The target was a cupin type-2 domain-containing protein from leotiomyceta, a group of fungi. Its binding site combined loops, helical segments and part of a strand, and the binder was a nanobody.

Target sequence: MSPQTSTIEPIDDDVELGPGRDIPTDGIPVNFVPAKAGDIIKLGLITCRVLEDGSRTDNRIGAAEFTLPPKLKGPPAHWHEMHDETFLTTKGTIRYHLPKADGTEDIIDAHEGDYVTVPTRAPHTFSNPTDQEVKFFNTYTPAYYINYFKLLGTYVQEGRPISDKEHLDAMSNYATLRVPKKYLEKKDK

Starting nanobody: DVQLVESGGGVVQPGGSLRLSCVASGYTSSIFIYGWYRQAPGKEREKVAHIIGRDLTLYADSAKGRFTISRDESKNTVYLQMNSLRPEDTAAYYCRAIDYRTGKFYWGQGTLVTVSS

Target Asp58, Glu81 and Met82 lay in loops, Tyr144, Ser172 and Asn173 in helices, and Leu177 in a strand. Numbering is sequential along each chain and follows no antibody scheme. All structures and binding effects were computed, not measured. Each mutant was built from and compared with the baseline, the best design up to that point.

## Mutant 1: Ser30Gly, Leu56Val

The Ser30Gly/Leu56Val mutant looked like an improvement in predicted binding and became the baseline. Position 30, in the nanobody's first binding loop (CDR1), made no lasting contact before or after. In CDR2, the shorter valine kept leucine's packing against target Glu81 and Leu177. Nearby, binder Phe32 lost its packing, while binder Ile31, Ile33 and Ile52 settled against target Met82. This rearrangement may have helped, but neither edit could be credited alone.

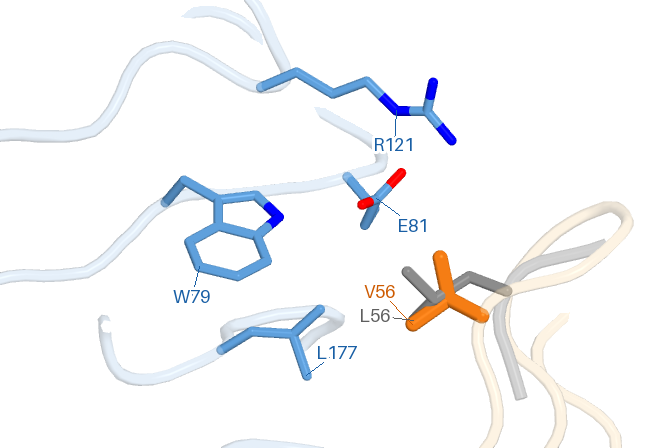
Leu56Val near target Glu81 and Leu177, with the old side chain gray, the new one orange and target residues blue. Dashes in these pictures mark polar contacts in a single prediction; the text goes by what most predictions agree on, which may be fewer bonds.

## Mutant 2: Ile31Arg, Ile52Tyr

With Ile31Arg and Ile52Tyr, the modelled complex seemed more tightly bound, and both edits joined the baseline. In CDR1, arginine kept isoleucine's packing against target Met82 and added a hydrogen bond to its backbone. In CDR2, tyrosine stayed against target Glu81 and Ala175, exchanged Met82 for Leu177, and hydrogen-bonded to the backbone of Ser172, a residue that isoleucine had only rested against. Both side chains pair a packing surface with a hydrogen-bond donor, which plausibly suited the accessible backbone here.

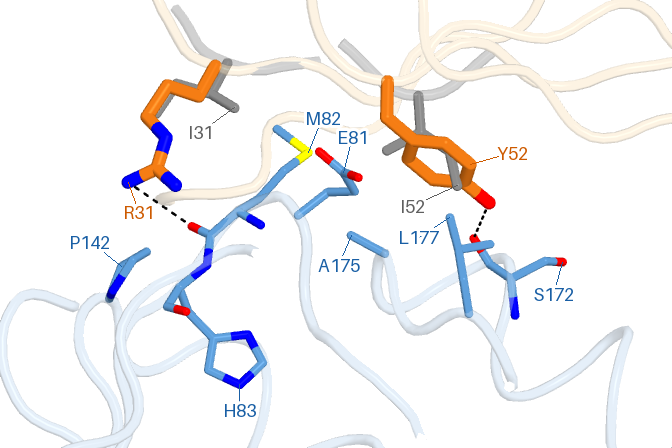
Ile52Tyr and Ile31Arg beside target Glu81, Met82, Ser172 and Leu177.

## Mutant 3: Tyr52Ala, Tyr100Ser

With Tyr52Ala and Tyr100Ser in place, predicted binding fell sharply. In the baseline, CDR3's Tyr100 nestled among target Met82, His83, Pro142, Tyr144, Tyr174 and Ala175, hydrogen-bonding to His83 and the Tyr174 backbone. The mutant could not be placed reliably, probably because removing both rings left too little surface to pack.

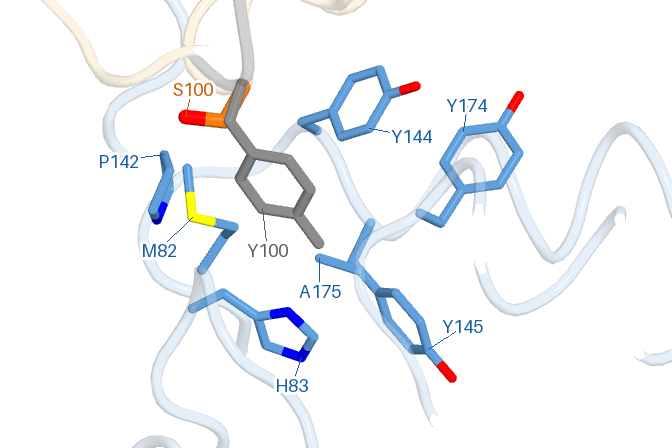
Tyr100Ser among target Met82, His83, Tyr144 and Tyr174.

## Mutant 4: Tyr100Lys, Arg101Gln

Tyr100Lys and Arg101Gln made predicted binding much weaker, and no dependable binding geometry emerged. Lysine would bring a charge into the largely nonpolar tyrosine pocket, while neutral glutamine could not keep the salt bridge from CDR3's Arg101 to target Asp58.

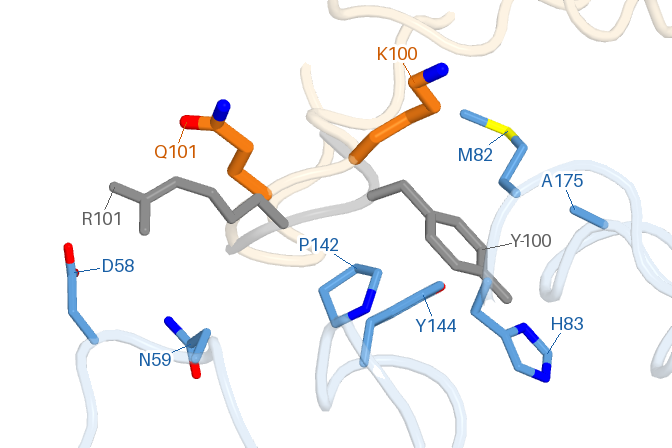
Tyr100Lys and Arg101Gln laid onto the baseline pose, near target Asp58 and His83.

## Mutant 5: Ile33Tyr, Tyr100Trp

The Ile33Tyr/Tyr100Trp mutant looked like a large step backward in the prediction. CDR1's Ile33 had fitted against target Met82, Asn173, Tyr174 and Ala175, sharing much of that surface with binder Tyr100. Enlarging both probably crowded it, although the mutant's placement was too uncertain to tell.

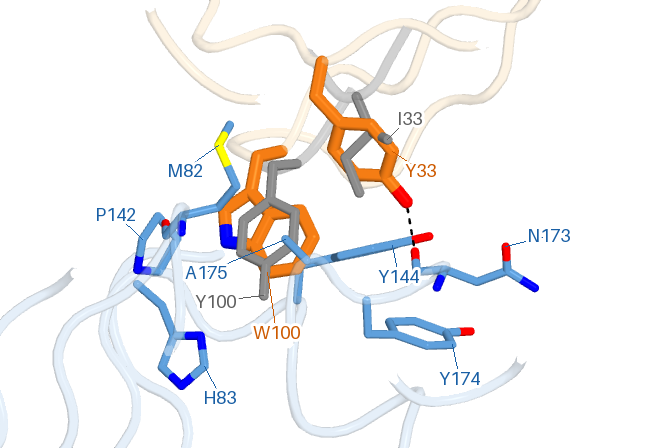
Tyr100Trp and Ile33Tyr near target Met82, Asn173 and Tyr174.

## Mutant 6: Tyr100Ala, Arg101Gly

With Tyr100Ala and Arg101Gly, the modelled complex seemed far more loosely bound and had no well-defined arrangement. The edits stripped CDR3 of its pocket-filling ring and the charge facing target Asp58. Glycine may also have loosened the loop.

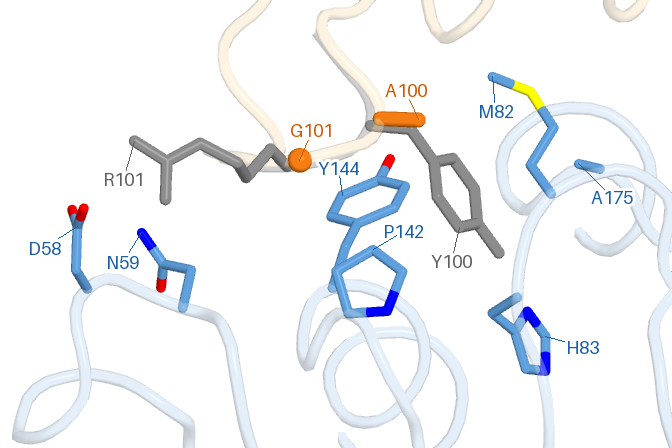
Tyr100Ala and Arg101Gly overlaid on the baseline pose, near target Asp58 and Tyr144.

## Mutant 7: Tyr52Trp, Tyr100Trp

With Tyr52Trp and Tyr100Trp in place, predicted binding dropped steeply, leaving the nanobody's position unresolved. Aromatic character alone was apparently insufficient. Tryptophan is bulkier and lacks the hydroxyl that tyrosine could offer the backbones of target Ser172 and Tyr174.

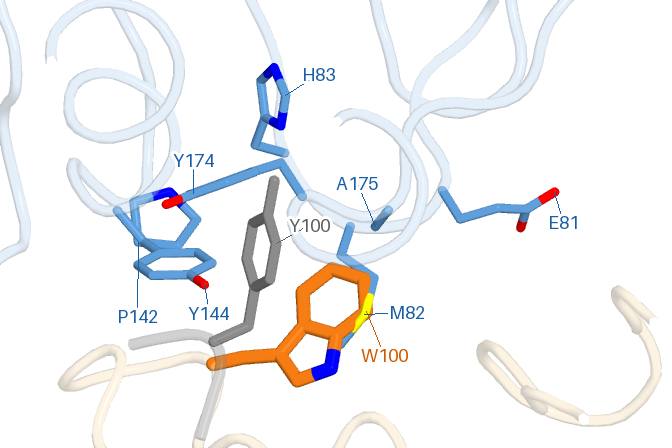
Tyr100Trp laid onto the baseline pose, among target His83, Tyr144 and Tyr174.

## Mutant 8: Tyr100Gln, Arg101Lys

Tyr100Gln and Arg101Lys made computed binding far weaker and gave no trustworthy complex. Lysine preserved a positive charge for target Asp58, and glutamine could still form hydrogen bonds, but these features seemingly could not replace the ring's packing and arginine's geometry.

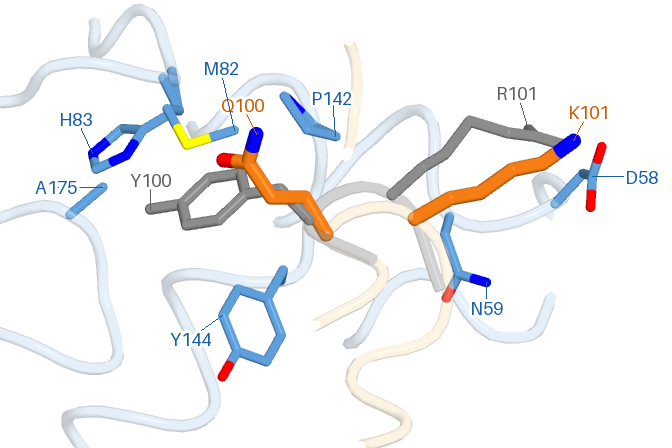
Tyr100Gln and Arg101Lys overlaid on the baseline pose, near target Asp58 and His83.

## Mutant 9: Tyr100Phe, Thr102Asn

The Tyr100Phe/Thr102Asn mutant looked like a step backward in predicted binding. Phenylalanine kept the ring's packing and reached target Tyr145, but lost the hydrogen bonds to target His83 and Tyr174. CDR3 position 102 only grazed target Asn59 with either side chain. The salt bridge to target Asp58 and some packing on Asn173 also disappeared, so the missing hydroxyl was only one possible cause.

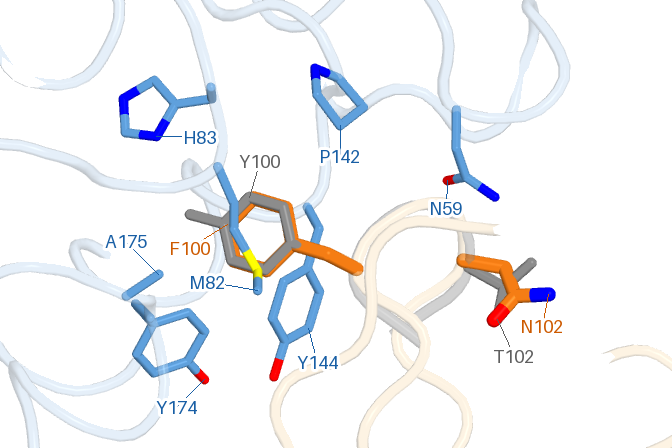
Tyr100Phe and Thr102Asn near target Asn59, His83 and Tyr174.

## Mutant 10: Arg31Ser, Ile98Val

With Arg31Ser and Ile98Val, the predicted complex seemed much looser, and its contacts could not be assigned. Serine was probably too short to reach the target Met82 backbone, while valine trimmed a CDR3 side chain that had rested on target Tyr144 and Asn173.

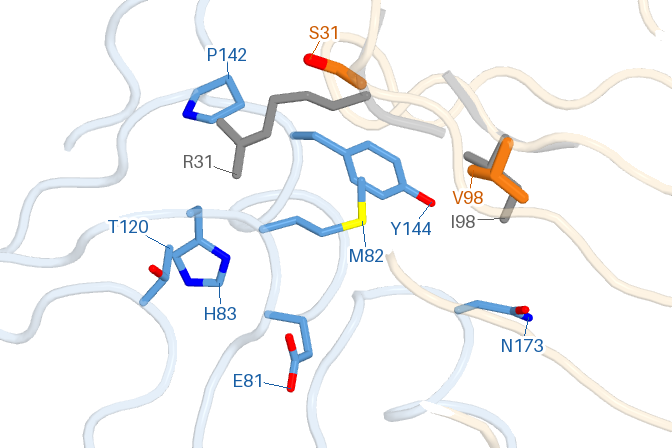
Ile98Val and Arg31Ser laid onto the baseline pose, near target Met82, Tyr144 and Asn173.

## Mutant 11: Ile33Leu, Tyr100Phe

With Ile33Leu and Tyr100Phe in place, computed binding fell a long way. Leucine lost isoleucine's contacts with target Tyr174 and Ala175, and phenylalanine lost the hydrogen bonds along with packing on target His83 and Pro142. A new salt bridge from binder Asp55 to target Arg121 did not compensate. The drop exceeded that of mutant 9, which shared Tyr100Phe, suggesting that side-chain shape mattered at position 33.

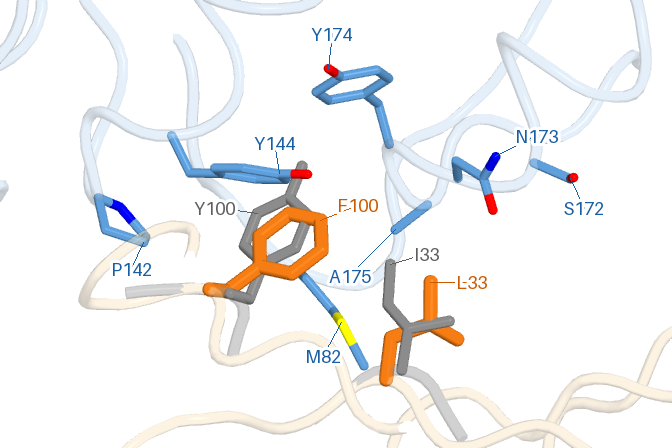
Tyr100Phe and Ile33Leu beside target Met82, Tyr174 and Ala175.

## Mutant 12: Arg31Val, Phe32Leu

Arg31Val and Phe32Leu made predicted binding much weaker. Valine still touched target Met82 but could not hydrogen-bond to its backbone, and binder Ile33 lost contact with target Asn173 and Tyr174. CDR1 position 32 merely brushed target Met82 either way, although its edit might have reshaped the loop.

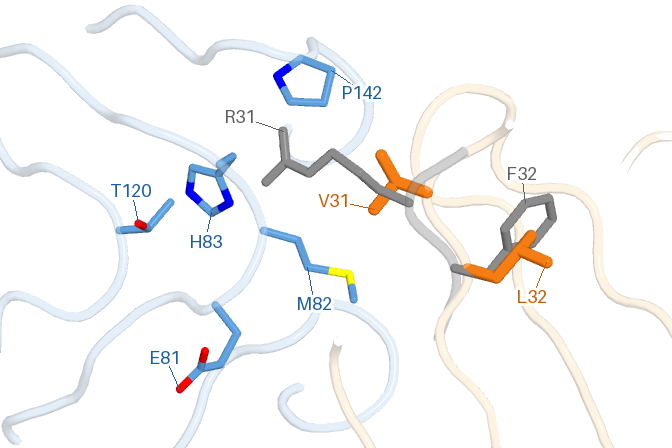
Arg31Val and Phe32Leu near target Glu81, Met82 and His83.

## Mutant 13: Arg31Tyr, Ile33Gly

The Arg31Tyr/Ile33Gly mutant looked like a major setback in the prediction, with no convincing placement. Tyrosine may have been unable to copy arginine's bond to target Met82, and glycine removed the side chain that had covered target Asn173 through Ala175.

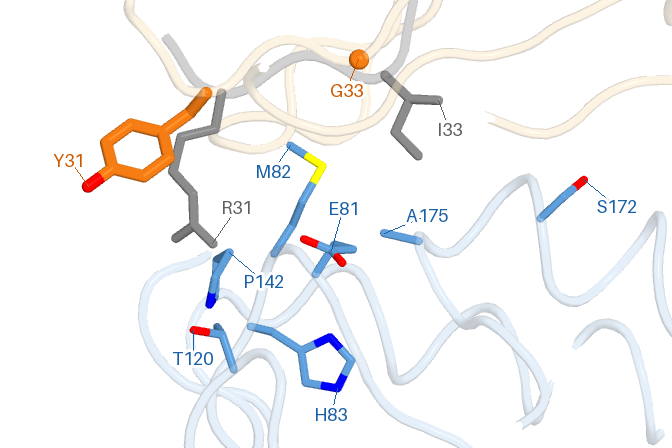
Arg31Tyr and Ile33Gly overlaid on the baseline pose, near target Met82 and Ala175.

## Mutant 14: Val56Asp, Ile98Phe

With Val56Asp and Ile98Phe, the modelled complex seemed far less tightly bound, and its geometry was uncertain. Aspartate put a negative charge where valine had met target Glu81, inviting repulsion. Phenylalanine may have been too large for isoleucine's place against target Tyr144 and Asn173.

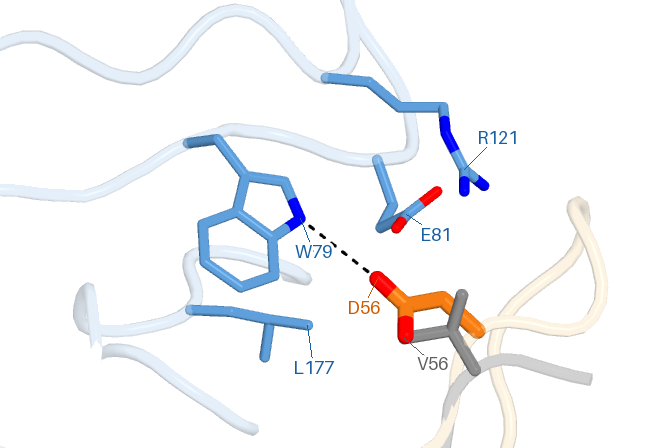
Val56Asp near target Glu81, Arg121 and Leu177.

## Mutant 15: Arg31Leu, Tyr52Ile

With Arg31Leu and Tyr52Ile in place, predicted binding declined sharply. Leucine made no persistent contact, and isoleucine retained only target Glu81 and Ala175. Binder Phe32 returned to target Glu81 and Met82, but apparently could not offset the lost bonds to the backbones of target Met82 and Ser172.

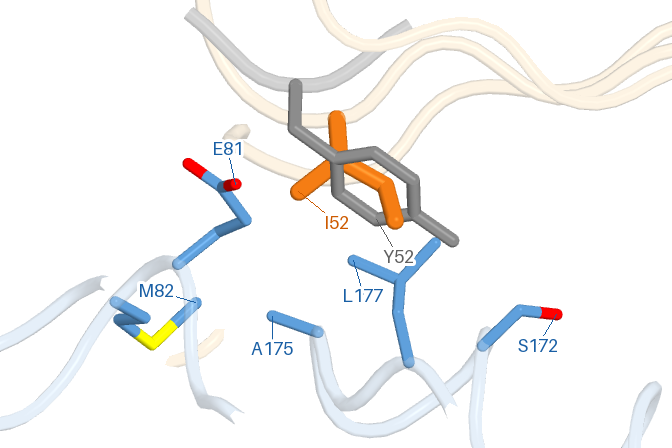
Tyr52Ile beside target Glu81, Ser172 and Ala175.

## Mutant 16: Arg31Asn, Gly103Arg

Arg31Asn and Gly103Arg made computed binding far weaker, with no reliable structure to explain why. Asparagine may have lacked arginine's reach toward target Met82. CDR3's Gly103 had only skimmed target Tyr144, and a bulky replacement could have clashed or distorted the loop.

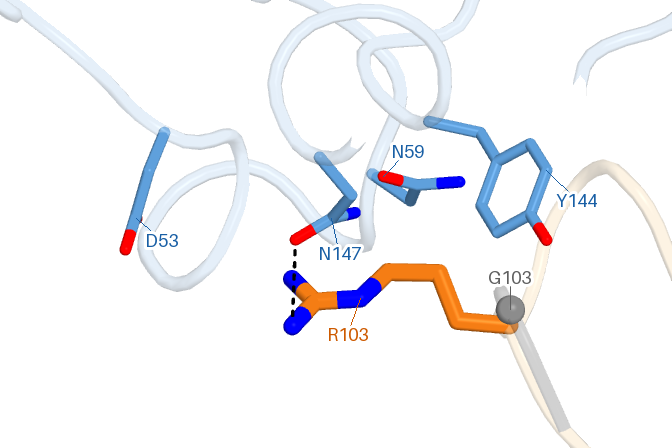
Gly103Arg near target Asn59, Tyr144 and Asn147.

## Mutant 17: Arg31Lys, Arg96Tyr

The Arg31Lys/Arg96Tyr mutant looked like a large step backward in predicted binding. Lysine kept the charge and the packing on target Met82, but not the backbone hydrogen bond. In CDR3, Arg96 had hydrogen-bonded to target Asn173, whereas tyrosine found no stable partner. Binder Ile33 also lost much of its packing, and these losses apparently outweighed new contacts from binder Lys47 and His50 to target Asn173.

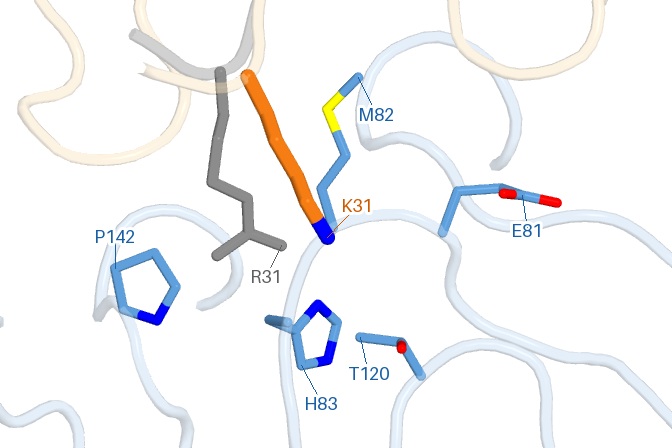
Arg31Lys beside target Glu81, Met82 and His83.

## Mutant 18: Tyr52Ile, Val56Leu

With Tyr52Ile and Val56Leu, the modelled complex seemed more loosely bound. Both restored starting residues packed against target Glu81 and Leu177, but binder positions 50 and 52 lost their hydrogen bonds to the target Ser172 backbone. The decline was milder than in mutant 15, perhaps because binder Arg31 remained, although position 56 differed too.

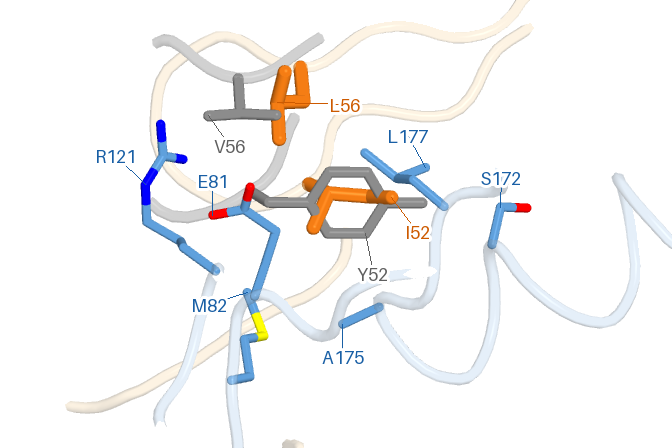
Tyr52Ile and Val56Leu near target Glu81, Ser172 and Leu177.

## What the predictions favored

The best design was mutant 2, which carried Ser30Gly, Ile31Arg, Ile52Tyr and Leu56Val. Its predicted binding was far better than that of the starting nanobody, although confidence in its interface was only moderate.

Final nanobody: DVQLVESGGGVVQPGGSLRLSCVASGYTSGRFIYGWYRQAPGKEREKVAHIYGRDVTLYADSAKGRFTISRDESKNTVYLQMNSLRPEDTAAYYCRAIDYRTGKFYWGQGTLVTVSS

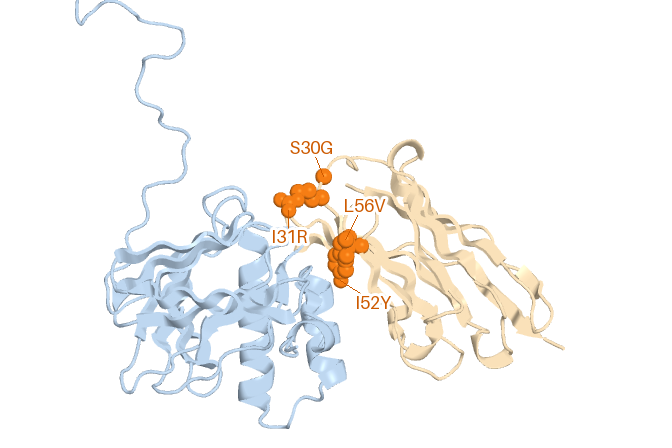
The final complex, with the target pale blue, the binder pale orange and side chains that differ from the start as orange spheres.

The predictions favored side chains that both packed against the target and hydrogen-bonded to its backbone: binder Arg31 at target Met82, binder Tyr52 at target Ser172, and binder Tyr100 in the pocket around target His83 and Tyr174. Around these, the preferred binder had isoleucines at 33 and 98 and nonpolar Val56 and Leu58. Its Lys47 and Arg101 formed salt bridges with target Asp169 and Asp58, and its His50 and Arg96 hydrogen-bonded to target Ser172 and Asn173, respectively.

Because edits came in pairs, and positions 47, 50 and 58 were never varied, individual preferences remained inferences. Within that limit, the predictions argued against replacing binder Arg31, shrinking or enlarging the tyrosines at 52 and 100 or removing their hydroxyls, reshaping the isoleucines at 33 and 98, and placing an acidic side chain beside target Glu81.